# Swapping side chains on an antibody against dynein light chain 1

The target is dynein light chain 1, cytoplasmic-like, from Gordionus sp. m RMFG-2023.

Target sequence: MKNFWRFFPQGKSKTESREVNLVAADMSDVMQRDAVHFAERAISEHELEKDIAMAIKKRMDVRHNPTWQCVVGKNFGSSISYTAMNFMYFYVGNDAILLFKS

Starting antibody Fv, with VH and VL each numbered sequentially: VH: QVQLVQSGAEVKKPGASVKVSCKASGYTFSRSDISWVRQAPGQGIEWMGWILPTFGLTNYAQKVQGRVTMTTDRSTSTAYMDLRSLRSDDTAVYYCAREYAEFDPSGGSSYSLDVWGQGTTVTVSS VL: DVVMTQSPLSLPVTLGQPASISCRSSQSSSDEFLSHYLNWFQQRPGQSPRRLIYKASNRSSGVPDRFSGSGSGTDFTLKISRVEAEDVGFYYCMQTAQLPYTFGGGTKVEIK

The two are predicted to dock like this:
């Protein structure tokens, strides 16, 4: 079953570096926990958004079966379809993380 | 130094509730899960559940599902475990433990209980 | 639930001699899967548990090198190369590969 997500960038309140804020999730608490930890680690290890996204995707593929897609950025719109129970959109500090299975 | 300090011993009657606190220090509270485990007298260790303070994400062991609620107060860096409808077989020492995510260069990851509280004895008797 | 079976349940050891504790998982899995999530804990008399080993073979900070962990698949071992008096207590393996987390039944180490 496929669900859809669409988001257009809006002003974001300033948060302390590394603060985690959920925007939306269709994902179990167990998977959300892993996603948060993987994201925090990836941001601590990498500077480039593409490398952060790759690190998150790879760990999700190992832990929760392939095939995950991950977008990391500060200001982007998105329109995607995703497999139910496999979607999360959250922030770590100012980094927006869009994580889903298509 | 990472440290977890738990509330004191409790004596309860069957049917009552108990709420154990676990105050964390020496690390960023919101970044790590807290697991709760218990150990009945002369018995092994039983895992009860974990909570990640971020968003209040939880997972409870089936044996206590429906009777347990785990919460946190990020302003005081304190985790709580509330166990309701107590029975005599809930008599145990209850521990909180920090669950730390370990990562290796190959992309492997694991969770482990690296720092433990001192324990809280809960006795349930009529 | 993954059942973790420890042996022996009781292990009397002479001071200065080696000790070996087995932990076997009811779940068959690859080395990369279960060994990533296999932990060992020590619980001295009257104390809370402390972590000795994580990821099957990695010693926690401050743990003496007389403690070592090994194993793969479903079979894991904790070894103490030379038992000291302070090593008396219970030892538990634990897996975090699947929820619920499960512990072995424990092994009591005592000096004979």
């Amino acid at each position: 079953m496929k669900n859809f997500w669409r988001f257009f960038p809006q002003g974001k309140s300033k948060t302390e570096s590394r603060e985690v804020n959920l925007v939306a999730a269709d994902m179990s608490d167990v998977m959300q926990r892993d996603a948060v930890h993987f994201a925090e680690r990836a941001i601590s290890e990498h500077e480039l958004e593409k490398d952060i996204a790759m690190a998150i995707k790879k760990r999700m593929d190992v832990r929760h079966n392939p095939t995950w897609q991950c977008v990391v950025g500060k200001n982007f719109g998105s329109s995607i379809s995703y497999t139910a129970m496999n979607f999360m959109y959250f922030y770590v500090g100012n980094d927006a993380i869009l994580l889903f299975k298509s | 130094q990472v440290q977890l300090v738990q509330s004191g011993a409790e004596v309860k009657k069957p049917g009552a509730s108990v709420k154990v606190s676990c105050k964390a220090s020496g690390y960023t509270f919101s970044r790590s899960d807290i697991s709760w485990v218990r150990q009945a007298p002369g018995q092994g260790i039983e895992w009860m559940g974990w909570i990640l303070p971020t968003f209040g994400l939880t997972n409870y062991a089936q044996k206590v599902q429906g009777r347990v609620t785990m919460t946190t107060d990020r302003s005081t860096s304190t985790a709580y475990m509330d166990l309701r409808s107590l029975r005599s077989d809930d008599t145990a020492v209850y521990y909180c433990a920090r669950e730390y995510a370990e990562f290796d260069p190959s992309g492997g990851s694991s969770y482990s209980l690296d720092v433990w509280g001192q324990g809280t004895t809960v006795t349930v008797s009529s | 639930d993954v059942v973790m079976t420890q042996s022996p349940l009781s292990l009397p050891v002479t001071l200065g001699q080696p000790a070996s504790i087995s932990c076997r998982s009811s779940q068959s899995s690859s080395d990369e899967f279960l060994s990533h999530y296999l932990n060992w804990f020590q619980q001295r008399p009257g104390q809370s548990p402390r972590r000795l080993i994580y990821k099957a073979s990695n010693r926690s900070s401050g743990v003496p090198d007389r403690f070592s962990g090994s194993g793969s698949g479903t079979d894991f071992t904790l070894k103490i190369s030379r038992v000291e008096a302070e090593d008396v207590g219970f030892y538990y393996c634990m897996q975090t590969a699947q929820l619920p987390y499960t512990f072995g039944g424990g092994t009591k180490v005592e000096i004979k």

All structures and outcomes here are computed rather than measured, with each swap's effect inferred from how a model rates the predicted interface.

## The VH loops

What follows from VH T54S and P105D? The pair brings a predicted gain and becomes the baseline for the next round. VH S54 lies against target V20 as threonine did, while position 105 has no stable contact before or after. Nearby, VH F55 trades target N21 for V36, but the contacts offer no clear explanation.

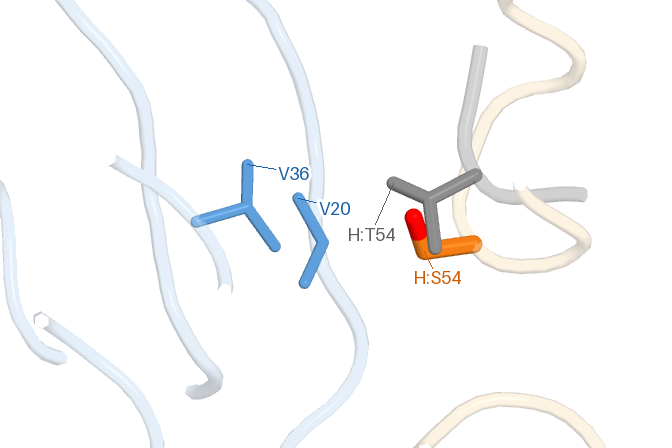
VH T54S beside target V20 and V36, with the old side chain gray, the new one orange and target residues blue. The close-ups each come from a single predicted structure, whose polar contacts are dashed; the discussion ignores those that don't recur across predictions.

How do VH R31Q, G107A and Y111S fare? Predicted affinity is far lower. Glutamine removes a positive charge near target R18, which ought to be welcome, but none of the new residues holds a contact and the pose shifts. VH Y111 had rested against target R33 and H37 and hydrogen-bonded to D34. Serine's inability to span that gap is a plausible cause.

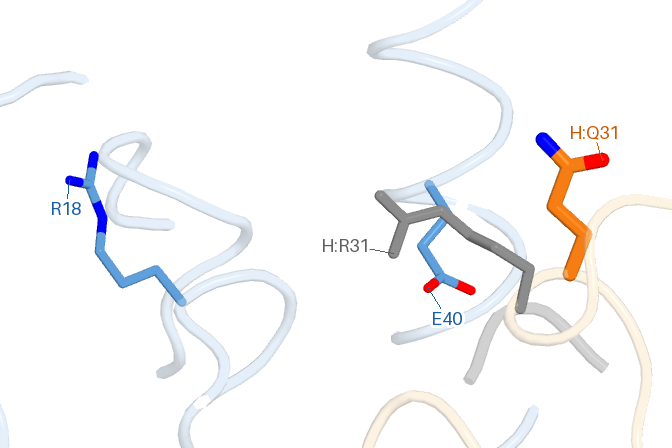
VH R31Q with target R18 and E40.

What about VH F103W and G107Q with VL Y37D? The design comes out behind in the prediction. In a shifted pose, the larger VH W103 keeps target F38 and R41 but loses H37 and R59, while VH Q107 only grazes target V62. VL D37 gives up tyrosine's hydrogen bond and packing with target R63: an opposite charge does not guarantee a salt bridge.

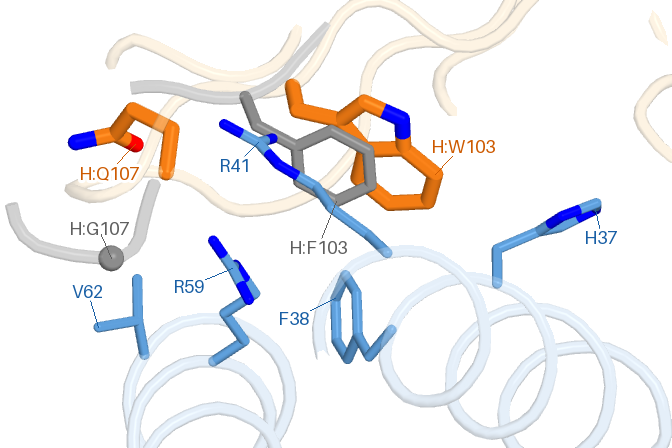
VH F103W and G107Q among target H37, F38, R41, R59 and V62.

## The VL edge and its VH neighbors

Where do VH G107T, VL Y37L and VL T96S lead? To a large predicted loss, with a different pose. VL L37 has no hydroxyl to offer target R63 and loses that contact. VL position 96 moves from brushing target R63 to brushing V30, and VH T107 finds no lasting partner. The tyrosine may help orient the antibody, though this round does not isolate it.

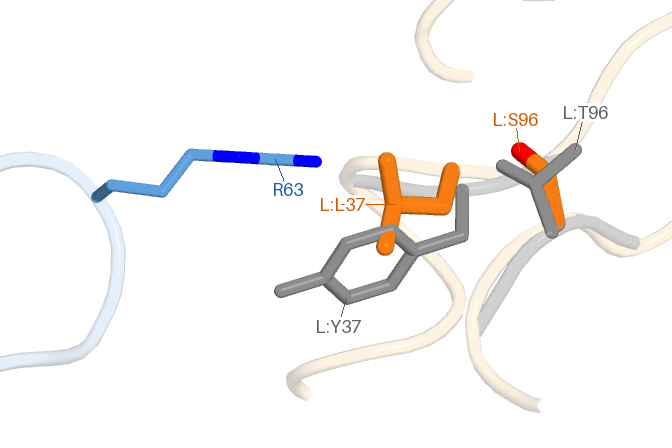
VL Y37L and T96S near target R63, with the old binder laid onto the new pose.

What happens with VH S32N, L57Y and Y111S? By the model, binding is much less likely. The antibody cannot be placed reliably, so its new contacts are unknown. In the baseline, VH S32 has no stable partner, whereas VH L57 sits against target D29 and Q32 and VH Y111 against R33 and H37. The latter two swaps are therefore the likelier causes.

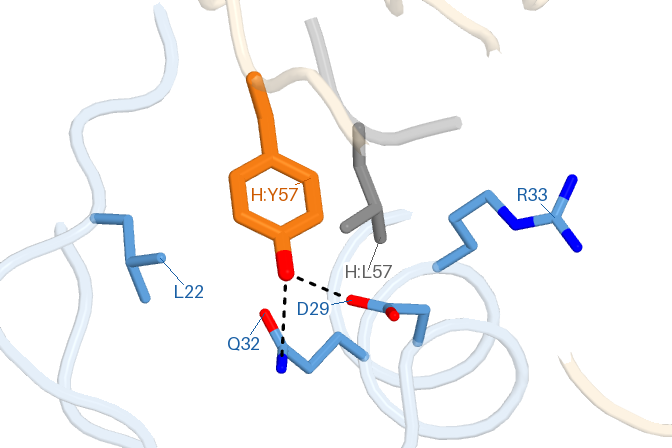
VH L57Y with target L22, D29, Q32 and R33.

How does the model take VH F103L and S106V with VL A97S? Predicted affinity is lower. VH L103 still meets target F38, R41 and R59, but no longer H37. VH position 106 and VL position 97 keep their faint contacts with target V62 and R63, respectively. Thinner coverage of target H37 may matter, although VH A101 now touches it.

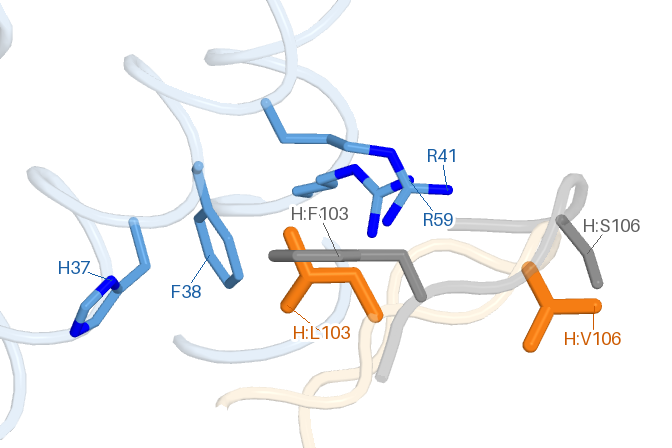
VH F103L and S106V with target H37, F38, R41 and R59.

What comes of VH L57F and N59L with VL L99V? They fall far behind in the prediction. VH F57 retains target D29 and Q32, but VH L59 cannot make asparagine's hydrogen bond to D29, and VH W50 loses that residue too. The shorter VL V99 hardly reaches target V30. Leaving a carboxylate without its polar partner probably contributes.

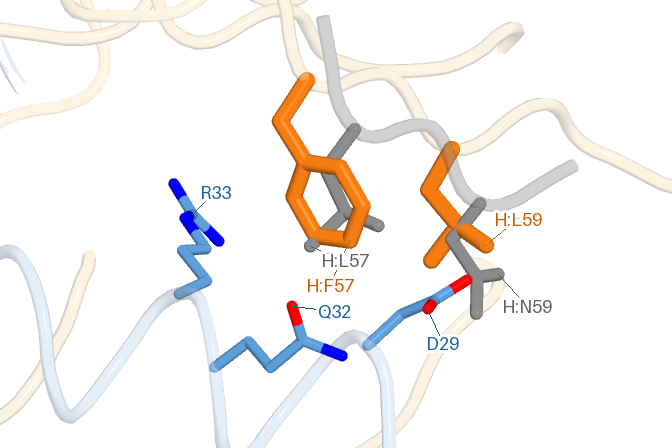
VH L57F and N59L beside target D29, Q32 and R33.

## CDR-H3 and the adjoining loops

What do VH F55I, A101V and S109A do? They raise predicted affinity, and all three enter the baseline. VH I55 keeps the hydrophobic target strand residues V20 and L22 while releasing V36, so a ring appears unnecessary here. VH V101 reaches target H37, where alanine had no stable contact, and VH A109 lies against F38 as serine did. The added nonpolar contact is a reasonable explanation, but the credit cannot be divided.

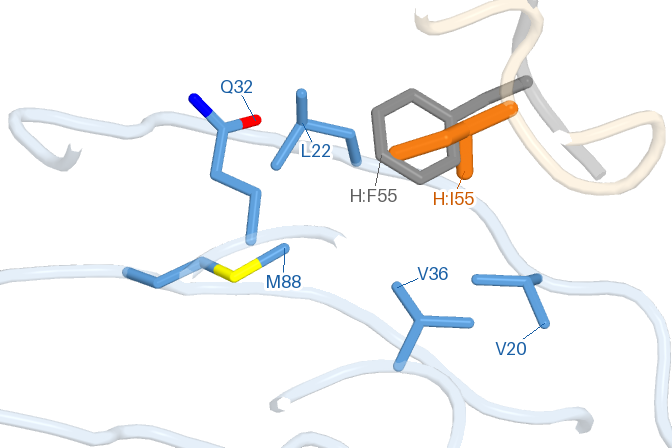
VH F55I among target V20, L22, Q32, V36 and M88.

And VH D33N, D104Q and G107P? The result is a predicted loss. Neutral VH N33 preserves the hydrogen bond to target H37 but forfeits the salt bridge to R33, a likely cost. VH position 104 loses its backbone hydrogen bond with target R59, while VH P107 only skims target V62 and R63.

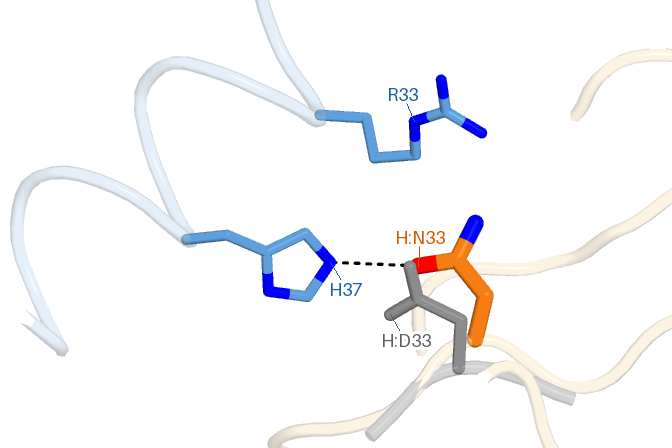
VH D33N beside target R33 and H37.

How do VH G56S, F103I and G107I compare? They come out ahead in the prediction and are carried forward. VH I103 covers target H37, F38, R41 and R59 just as phenylalanine did, which neither tryptophan nor leucine managed. VH S56 has no stable contact, and VH I107 merely brushes target V62 and R63.

Elsewhere, VH L52 gains target V36, and VH D33 and L57 settle against R33, while backbone hydrogen bonds from VH D104 and G108 to target R59 disappear. The benefit may come from this wider adjustment.

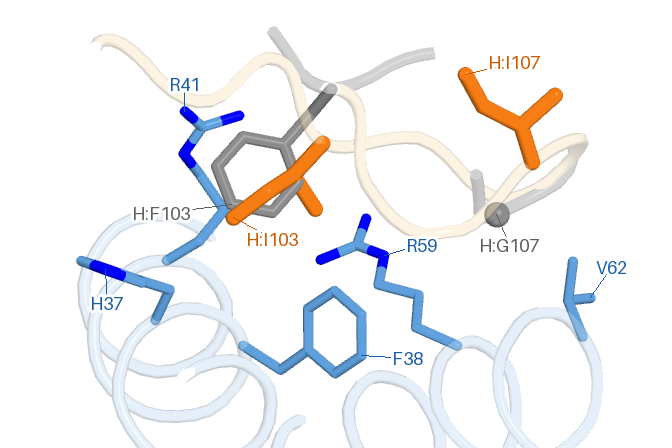
VH F103I and G107I with target H37, F38, R41, R59 and V62.

## The target's helical face

What is the effect of VH V101H with Y111F? The design is less likely to bind, by the model. Lacking the hydroxyl, VH F111 loses the hydrogen bond to target D34 and exchanges H37 for R63. VH H101 bonds to target D34 instead and touches H37 and F38, apparently without making up the difference. A baseline salt bridge between VH D105 and target R59 also goes.

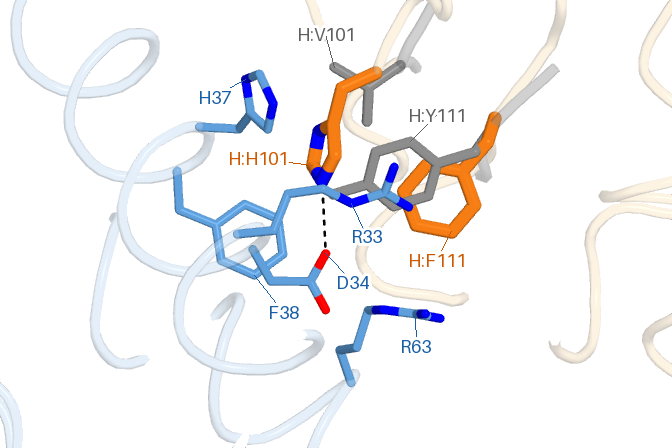
VH Y111F and V101H among target R33, D34, H37, F38 and R63.

Where do VH W50R and S106I leave the design? Behind the baseline in the prediction. VH W50 had lain against target D29 and R33. Arginine keeps only R33 and brings a like charge close to it, which suggests repulsion. VH position 106 grazes target V62 either way.

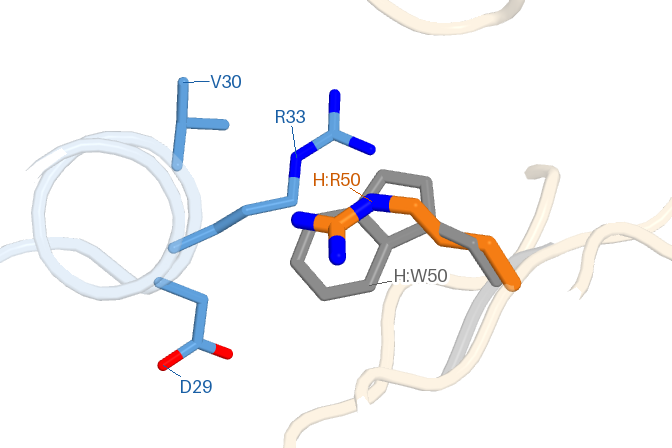
VH W50R with target D29, V30 and R33.

What if VH L52G accompanies Y111W? Predicted affinity drops. Glycine removes the side chain that met target R33 and V36. VH W111 still covers target R33 and H37 but makes no hydrogen bond to D34. Either change could be responsible, and new CDR-H2 contacts with target D29 and V30 do not appear to compensate.

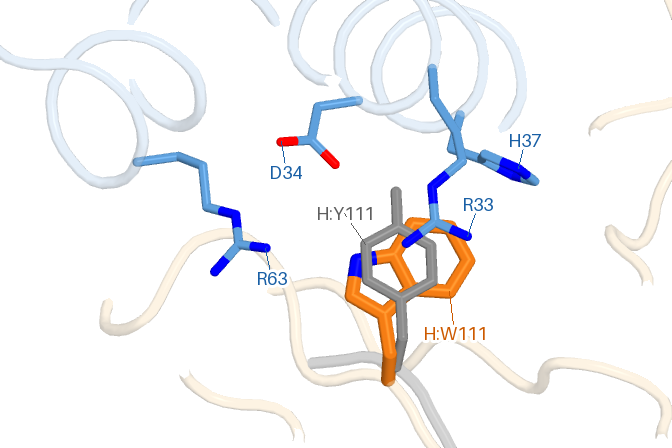
VH Y111W beside target R33, D34, H37 and R63.

How does VH I107W with Y111R turn out? It produces a large predicted loss. VH R111 forms a salt bridge with target D34, but leaves H37 and sits close to the positive R33, so repulsion may offset the attraction. VH W107 only skims target V62, and VH A109 loses its packing and backbone hydrogen bond with target R63.

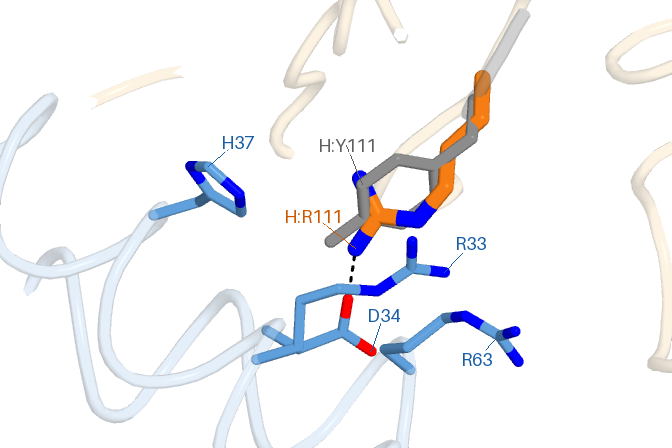
VH Y111R among target R33, D34, H37 and R63.

## The loop tips

What results from VH L57Y and D105W? The model makes binding much less likely. VH Y57 adds a hydrogen bond to target Q32 but loses R33. VH W105 lies against target K58 and R59 without aspartate's salt bridges to them, and VH A109 again parts from target R63. The lost charge pairing is a plausible cost, though every round with a ring at VH 57 has also fared badly.

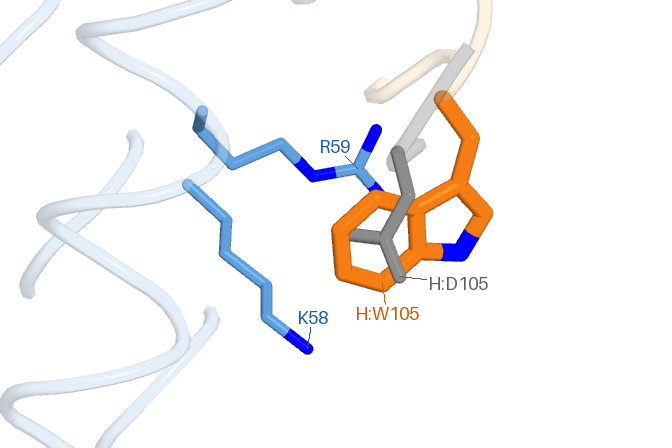
VH D105W beside target K58 and R59.

What do VH R31G and I55L bring? The prediction is about level, and the baseline stays. VH position 31 touches the target only lightly with either residue. VH L55 keeps target V20 and trades L22 for V36, apparently exchanging one hydrophobic contact for a comparable one.

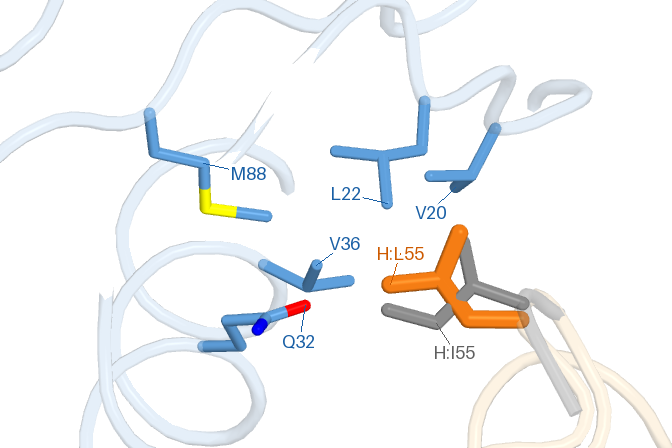
VH I55L with target V20, L22, Q32, V36 and M88.

How do VH S106D and G108T fare with VL L99Y? Predicted affinity is lower. VL Y99 fits more closely against target V30 and hydrogen-bonds to R33. However, VH position 106 loses its light touch on target V62, and position 108 withdraws from F38, R59, V62 and R63. Glycine may permit a loop shape that threonine resists, but the contacts do not settle the cause.

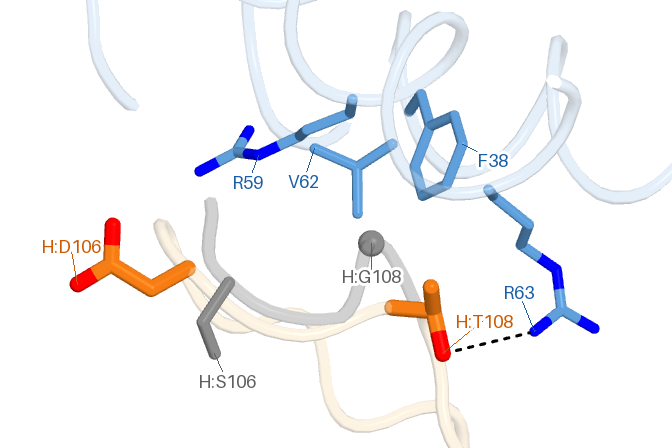
VH G108T and S106D near target F38, R59, V62 and R63.

## The whole interface

The best design comes out far ahead of the start in the prediction. It carries VH T54S, F55I, G56S, A101V, F103I, P105D, G107I and S109A, with VL unchanged.

Final sequence: VH: QVQLVQSGAEVKKPGASVKVSCKASGYTFSRSDISWVRQAPGQGIEWMGWILPSISLTNYAQKVQGRVTMTTDRSTSTAYMDLRSLRSDDTAVYYCAREYVEIDDSIGASYSLDVWGQGTTVTVSS VL: DVVMTQSPLSLPVTLGQPASISCRSSQSSSDEFLSHYLNWFQQRPGQSPRRLIYKASNRSSGVPDRFSGSGSGTDFTLKISRVEAEDVGFYYCMQTAQLPYTFGGGTKVEIK

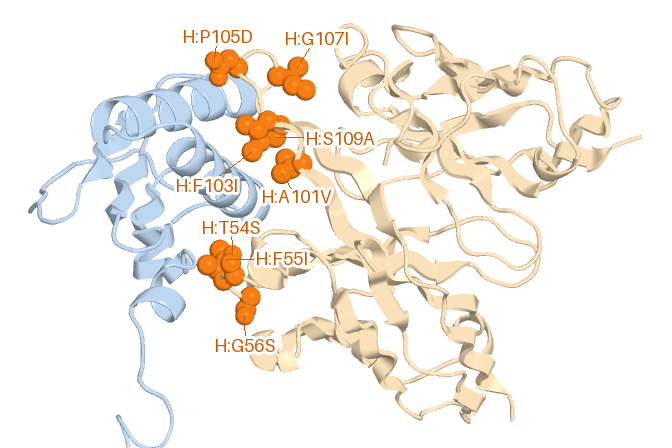
The final complex, with the target pale blue, the binder pale orange and side chains that differ from the start as orange spheres.

The predictions favor a binder that surrounds target R33 with acids at VH 33 and 99, packing from VH W50, L52 and L57, and a hydrogen bond from VL Y101. They favor tyrosine at VH 111, the only residue tried there that both covers target R33 and H37 and hydrogen-bonds to D34. Asparagine at VH 59 suits target D29, and aspartate at VH 105 complements K58 and R59.

Around these polar contacts, modest nonpolar side chains do well in the model: isoleucine or leucine at VH 55 against target V20, valine at VH 101 against H37, isoleucine at VH 103 across H37, F38, R41 and R59, and alanine at VH 109 against F38 and R63.

Because the swaps came in groups, each preference remains an inference. Together, the predictions argue against positive charge beside target R33, rings at VH 57, and swaps that give up the salt bridges or side-chain hydrogen bonds of VH D33, N59, D105 and Y111.